Side-chain replacements in a minibinder against a sigma-70 region 2 domain

The starting design is a 92-residue helical minibinder that lays its second, third and fourth helices against a mostly helical target, an RNA polymerase sigma-70 region 2 domain-containing protein from Sphingobacteriia. All structures and binding outcomes here are computed, and none has been checked by experiment.

Target sequence: MKEFEKYTDGEVIQKVVKGETKLFEIIIRRYNPFLYKIGRSYNYKHEDTQDLMQDTFIDVFIGLPKFENRSTLKTWIIKIMLNNCYKMQQKWSAKV

Starting binder sequence: MSEKELEKLAKKIAKEAKKKAEKEKEEWKKDPEELKESIKKYAPNADGSPEEVEEHFKERFEIHLLKLLKKNGFGFMEALEILQIVKKLQKR

The predicted pose of the binder on its target:
Amino acid sequence: MKEFEKYTDGEVIQKVVKGETKLFEIIIRRYNPFLYKIGRSYNYKHEDTQDLMQDTFIDVFIGLPKFENRSTLKTWIIKIMLNNCYKMQQKWSAKV
Amino acid sequence: MSEKELEKLAKKIAKEAKKKAEKEKEEWKKDPEELKESIKKYAPNADGSPEEVEEHFKERFEIHLLKLLKKNGFGFMEALEILQIVKKLQKR
Repeated sequence: MKEFEKYTDGEVIQKVVKGETKLFEIIIRRYNPFLYKIGRSYNYKHEDTQDLMQDTFIDVFIGLPKFENRSTLKTWIIKIMLNNCYKMQQKWSAKV
Repeated sequence: MSEKELEKLAKKIAKEAKKKAEKEKEEWKKDPEELKESIKKYAPNADGSPEEVEEHFKERFEIHLLKLLKKNGFGFMEALEILQIVKKLQKR
């Protein structure tokens, strides 16, 4: 719903950490396009990119209580996605 | 799926996730630098105190649980709901 677009990242974080877990969908909607571009930039196929994005949001959700605002949420999420893309790339190299 | 069936499935998958997390924990005891890097992924300023390490392994369990739920065909938001059920059962 467009009314969820009114929340800042900080407001969503606070609510999700307090137990309003459904509001995490706001973070997913906001950052899906950025994470998709990252996965495609590594030449991963659509399905693999979506798996990496889901893995990234798992990591973000679990780590959210520890997010210290030393960077933007966007920067932090992107760092996690990049790490996941790199790790998958290493797995593919090992299988060859 | 009924709430009772969901709770039973959650307990089964949680048991498997705990096994994966314990295996990962044992592997990281052999590689302290990899453990340190894993902790810093979420908390860049962590010093790796015993408390931070213990909290990190708890988080690893939850990550393994969510990944297993994904493999069992649950959507992401469904998996988060199941995680909350498991956390409530563990707090009893």

On binder helix 4, F76 rests on target F24, I28, F57 and I58, M77 on target K22 and E25, and L80 on target T21 and F61. Binder helix 3 covers target I58 and I62, using E62, I63 and L66. This nonpolar patch is flanked by salt bridges from binder K70 to target D55 and from binder E59 to target K66. On helix 2, binder K41 and Y42 both engage target D59. Each variant carries several binder replacements and is compared with the parent, the best design up to that point.

With E55K, H56Y, L66M and M77G, predicted binding drops. Glycine has no side chain to replace the packing of binder M77 on target K22 and E25, and binder M66 keeps target I58 but gives up I62. Binder K55 hardly reaches target K66, whose charge it now shares. Lost packing is a plausible cause, although the replacements cannot be separated.

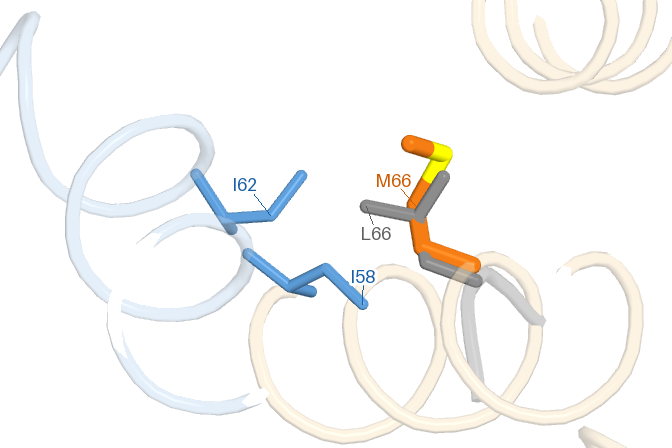
L66M beside target I58 and I62, with the old side chain gray, the new one orange and target residues blue, as in all close-ups. These views use one predicted model apiece and draw its polar contacts as dashes; the discussion ignores those that don't recur across predictions.

Against the parent, the combination E55K, K70E, L80Q and Q84S likely loses on binding by a wide margin. No reliable bound arrangement emerges, so only the old contacts offer clues. K70E puts an acid where the lysine paired with target D55, and L80Q puts a polar amide where the leucine lay on target F61. Either could be costly.

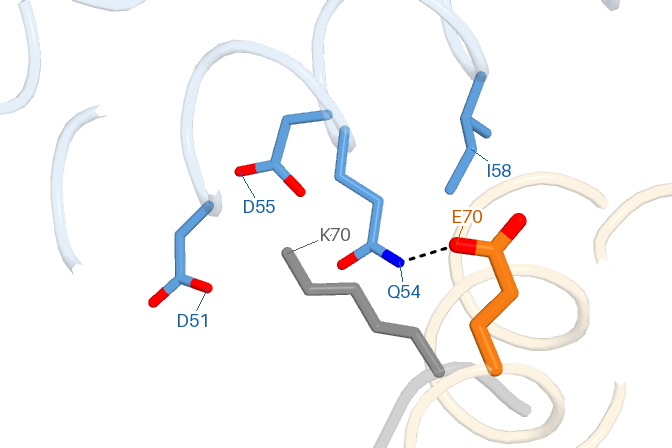
K70E with target D51, Q54, D55 and I58.

E55Q, E59H, F76M and M77T give what is likely a poorer binder than the parent. Binder M76 retains target I28 and I58 and reaches F61, but leaves F24 and F57, suggesting that a flat ring covers this patch better than a flexible chain. The short binder T77 only grazes target E25, and binder H59 lacks the salt bridge to target K66.

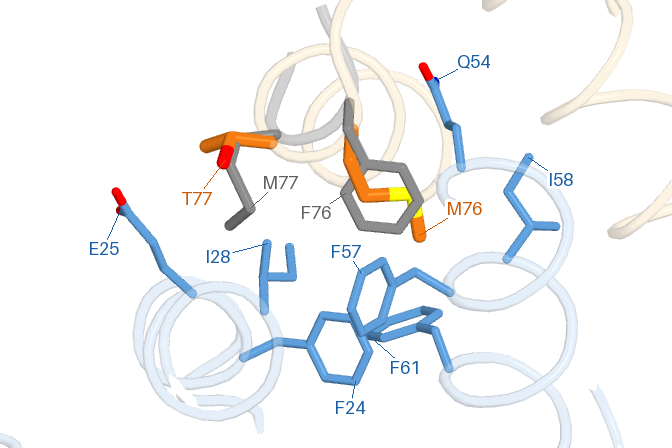
F76M and M77T with target F24, E25, I28, F57, I58 and F61.

For the Y42N, L80Y and Q84V variant, the modelled interface binds worse. Binder Y42 hydrogen-bonds to target D59 and lies against D59 and G63, whereas asparagine appears too short to do more than brush them. Binder Y80 keeps the leucine's partners and V84 makes no lasting contact, so position 42 shows the clearest loss.

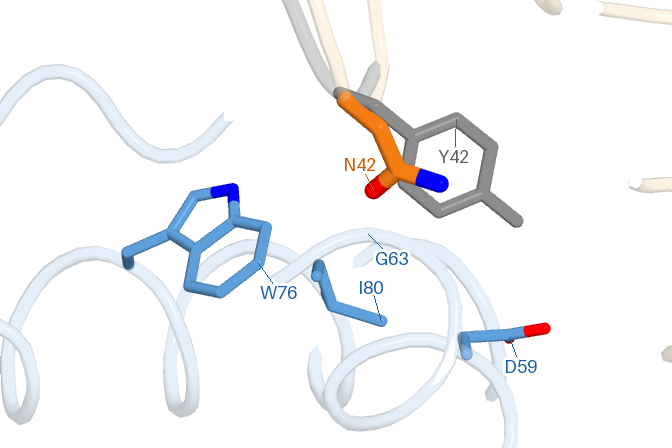
Y42N with target D59, G63, W76 and I80.

Probably, E55D, K70H, F74S and L83I leave the binder holding the target far less tightly. The complex cannot be modelled with confidence. Histidine is shorter than lysine and mostly neutral, so it would be a weak substitute opposite target D55. Binder F74 has no steady target contact, but replacing it with serine might disturb the binder's own packing.

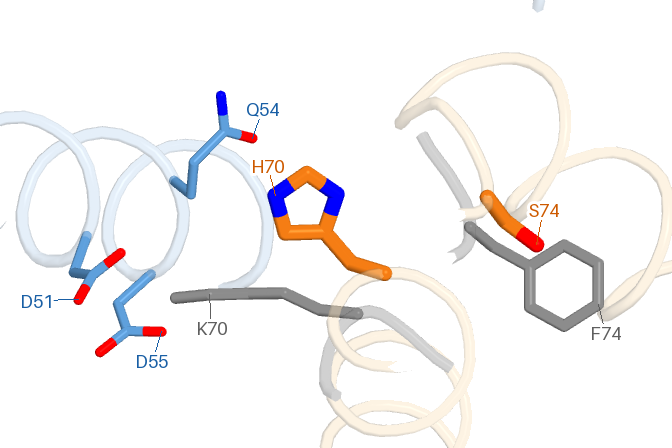
K70H and F74S with target D51, Q54 and D55.

Given A43R, F57L, E59Q and M77F, predicted binding rises. Binder F77 keeps the methionine's contacts with target K22 and E25 and extends onto the nonpolar F24 and I28. Binder R43 lies along target K66, which alanine scarcely reached, and forms a salt bridge with target E68. Binder Q59 trades the salt bridge to target K66 for a hydrogen bond to the backbone of target I62, while binder L57 stays off the interface. No single replacement can be credited, and all four are carried forward in the new parent.

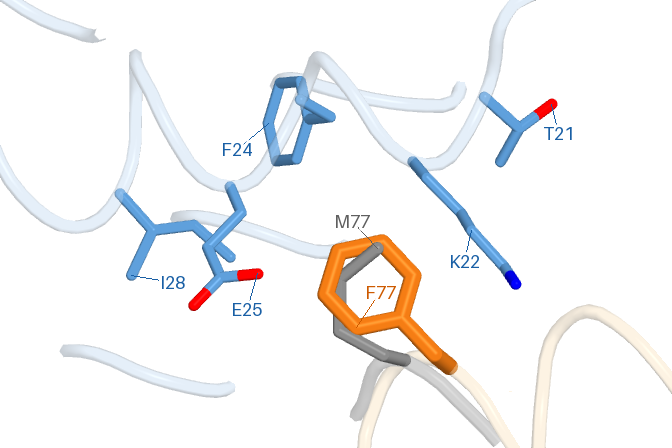
M77F with target T21, K22, F24, E25 and I28.

Set against this parent, A10L, Q84E and L89E together likely lose heavily on binding. None of these positions contacts the target steadily, before or after. Binder K70 does lose its salt bridge to target D51 and its packing on target I58, but the contacts hardly explain so large a fall. An effect on the binder's fold is possible.

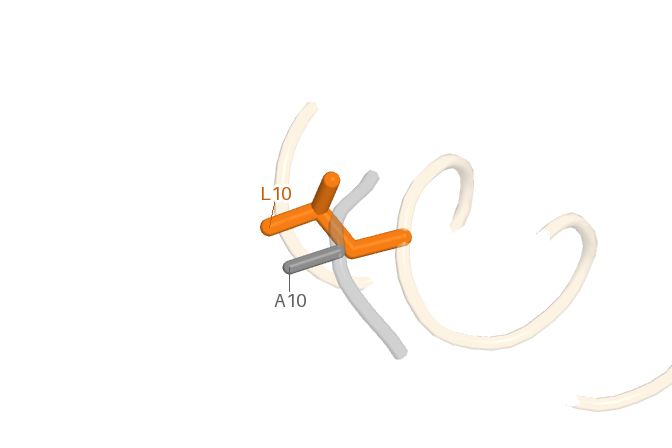
A10L, with no target residue near enough to be drawn.

With E62D, K70E and L80A, the binder is likely poorer than the parent. Binder E70 hydrogen-bonds to target Q54 but forfeits the lysine's salt bridges to target D51 and D55, and brings a negative charge to that acidic patch. Binder A80 still meets target F61, and binder D62 rests on target I62. The charge reversal is the most evident liability.

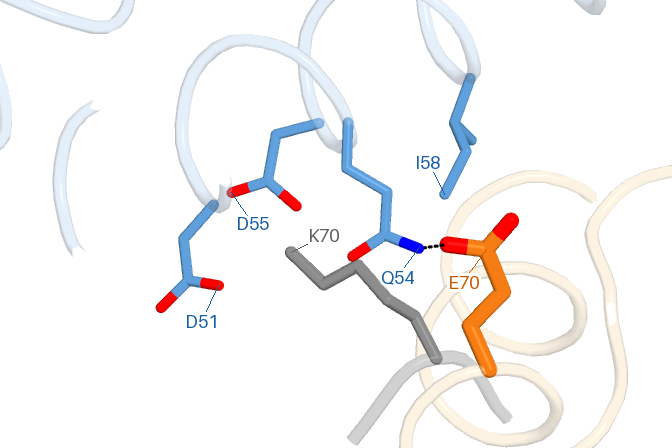
K70E with target D51, Q54, D55 and I58.

For the E34D, R43L and L66M variant, the interface is predicted to bind about as well as the parent's. Binder L43 still lies on target K66 but cannot pair with E68. Binder D34 loses the glutamate's salt bridge to target K87, and binder M66 again releases target I62. These contacts therefore seem dispensable, at least in this combination. The parent is retained.

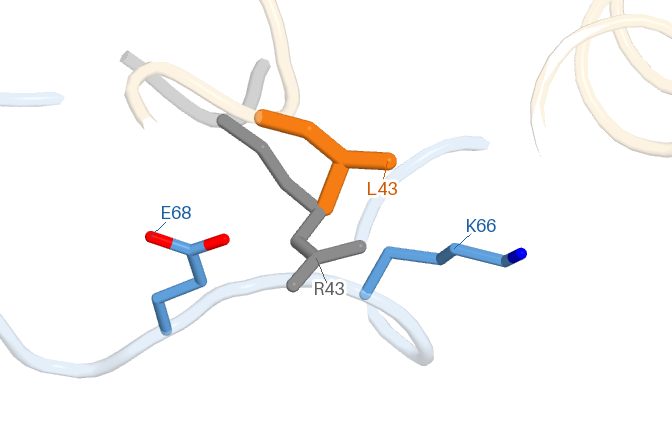
R43L with target K66 and E68.

R43E, L66F, F77W and L83I probably leave the binder gripping the target much less tightly. Binder W77 picks up target T21 but loses I28, and binder F66 adds target F61. Binder E43 pairs with target K66 instead of E68. Elsewhere, binder K67 loses its packing on target I58 and its salt bridge to target D59. The larger rings may shift how the helices sit, so that added contact does not mean better fit.

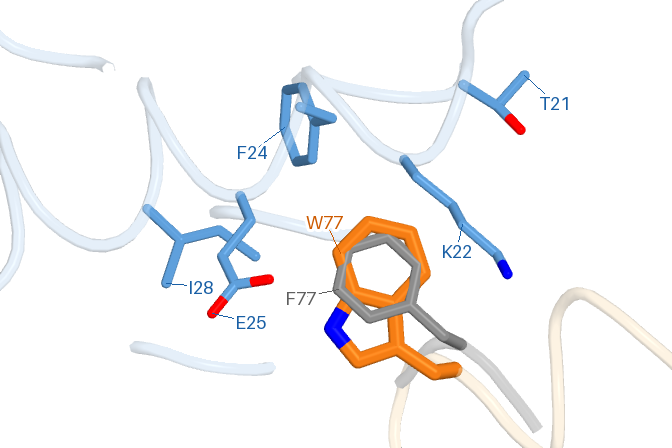
F77W with target T21, K22, F24, E25 and I28.

Predicted binding drops sharply with R43A, Q59S, F77E and A79T. The model finds no dependable placement on the target. F77E exchanges a ring lying on target F24 and I28 for an acid that would sit near target E25, a likely mismatch. The shorter binder A43 and S59 may add to the loss.

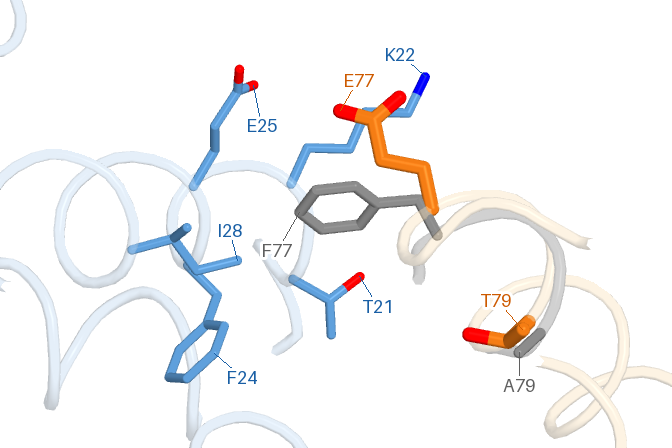
F77E and A79T with target T21, K22, F24, E25 and I28.

Compared with the parent, the E34D, Y42V and R43N variant likely loses on binding. Binder V42 only skims the target, where tyrosine hydrogen-bonded to target D59 and packed on D59 and I80. Binder N43 keeps target K66 but not E68, and binder D34 this time retains the salt bridge to target K87. Because the E68 pairing was lost earlier at little apparent cost, the missing tyrosine is the likelier cause.

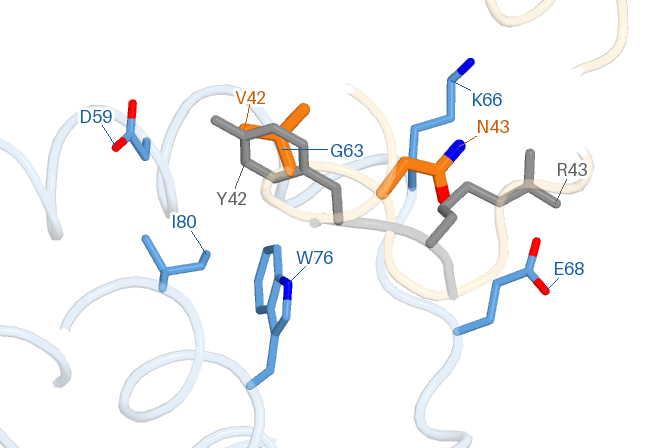
Y42V and R43N with target D59, G63, K66, E68, W76 and I80.

K36I, G48P and A79S yield what is likely a better binder than the parent. The contacts do not explain this, since none of the three positions has a steady target partner before or after. Binder Y42 even loses its hydrogen bond to target D59, and binder K70 its hold on target I58 and the D51 backbone. Proline might stiffen the loop before helix 3, but that is conjecture. This variant becomes the parent, with all three replacements kept.

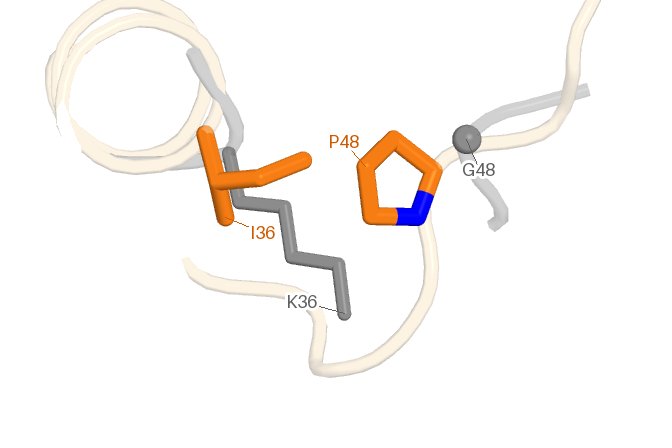
K36I and G48P, with no target residue near enough to be drawn.

For the K41R, Q59D, K67L and L83F variant, the computed interface binds far worse. Binder R41 keeps the salt bridge to target D59 but loses the packing on target I80 and the hydrogen bond to target N84, and it sits near the positive target K87. Binder L67 cannot form the lysine's salt bridge to target D59 and also leaves I58. Binder D59 swaps the backbone hydrogen bond for a salt bridge to target K66, and binder F83 settles on target I62. These gains apparently fail to offset the losses.

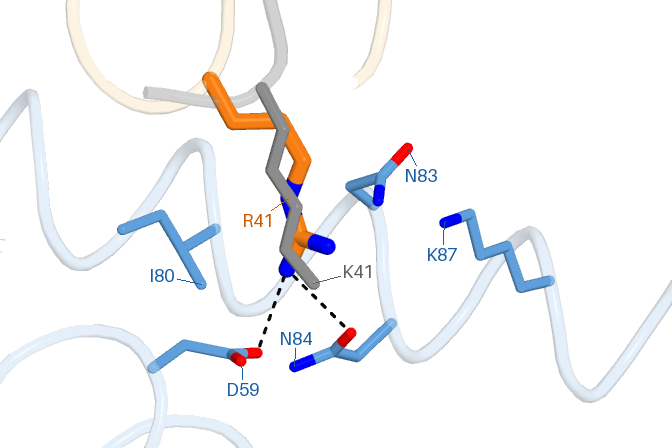
K41R with target D59, I80, N83, N84 and K87.

Probably, E62D, K70H and F77L leave the binder attached much less tightly. No trustworthy complex is obtained. Histidine is unlikely to sustain the salt bridges from binder K70 to target D51 and D55, and leucine offers less surface than the ring that spanned target K22, F24, E25 and I28. Both ends of the pair of contacts change at once, so blame cannot be assigned.

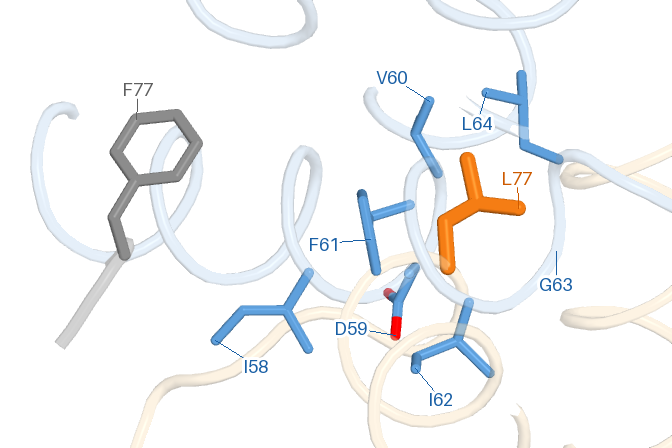
F77L, with the variant superimposed on the parent's pose, shown with target I58, D59, F61 and I62.

With R43Y, E55D, K67R and L83V, predicted binding falls. Binder R67 preserves the salt bridge to target D59 but no longer lies on target I58. Binder Y43 keeps target K66 and leaves E68. Meanwhile binder Y42 loses its packing on target W76 and I80, and binder Q59 its hydrogen bond to the target I62 backbone. Several small losses may add up here.

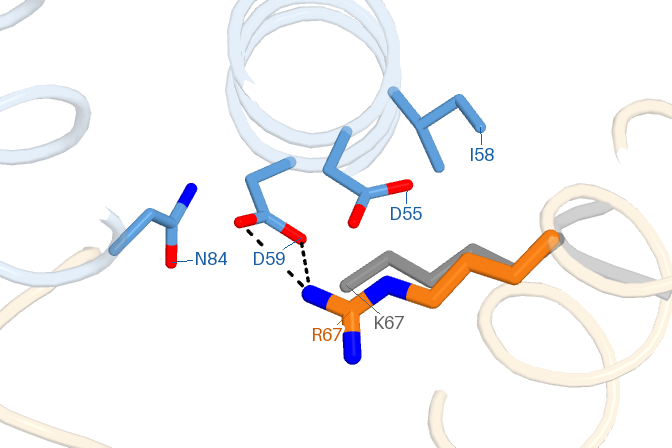
K67R with target D55, I58, D59 and N84.

The best design overall carries K36I, A43R, G48P, F57L, E59Q, M77F and A79S. It is predicted to bind far better than the starting design, through a confidently modelled interface.

Final binder sequence: MSEKELEKLAKKIAKEAKKKAEKEKEEWKKDPEELIESIKKYRPNADPSPEEVEEHLKQRFEIHLLKLLKKNGFGFFESLEILQIVKKLQKR

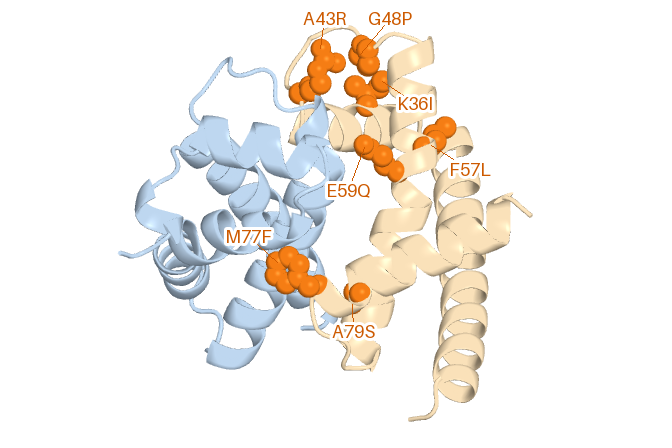
The whole final complex, with the target pale blue, the binder pale orange and side chains that differ from the start as orange spheres.

The predictions favor a binder that covers the target's nonpolar patch of F24, I28, F57, I58, F61 and I62 with well-fitted hydrophobic side chains. Phenylalanines at binder 76 and 77 carry much of this, supported by I63, L66 and L80, with methionine tolerated at 66 in one combination. Beside the patch, the predictions favor lysines facing the target's acids: binder K70 for target D51 and D55, and binder K41 and K67 for target D59. Binder 42 does best as a tyrosine reaching target W76 and I80. Binder Q59 supplies a hydrogen bond to the target I62 backbone, and binder R43 pairs with target E68, although leucine can stand in there.

The replacements to avoid, on these predictions, are acid or histidine at binder 70, small side chains at 42, smaller, acidic or bulkier ones at 77, and substitutes for the lysines at 41 and 67. Each was tried only alongside others, so these preferences remain inferences. Positions away from the interface also deserve care, since changing them moves predicted binding in both directions.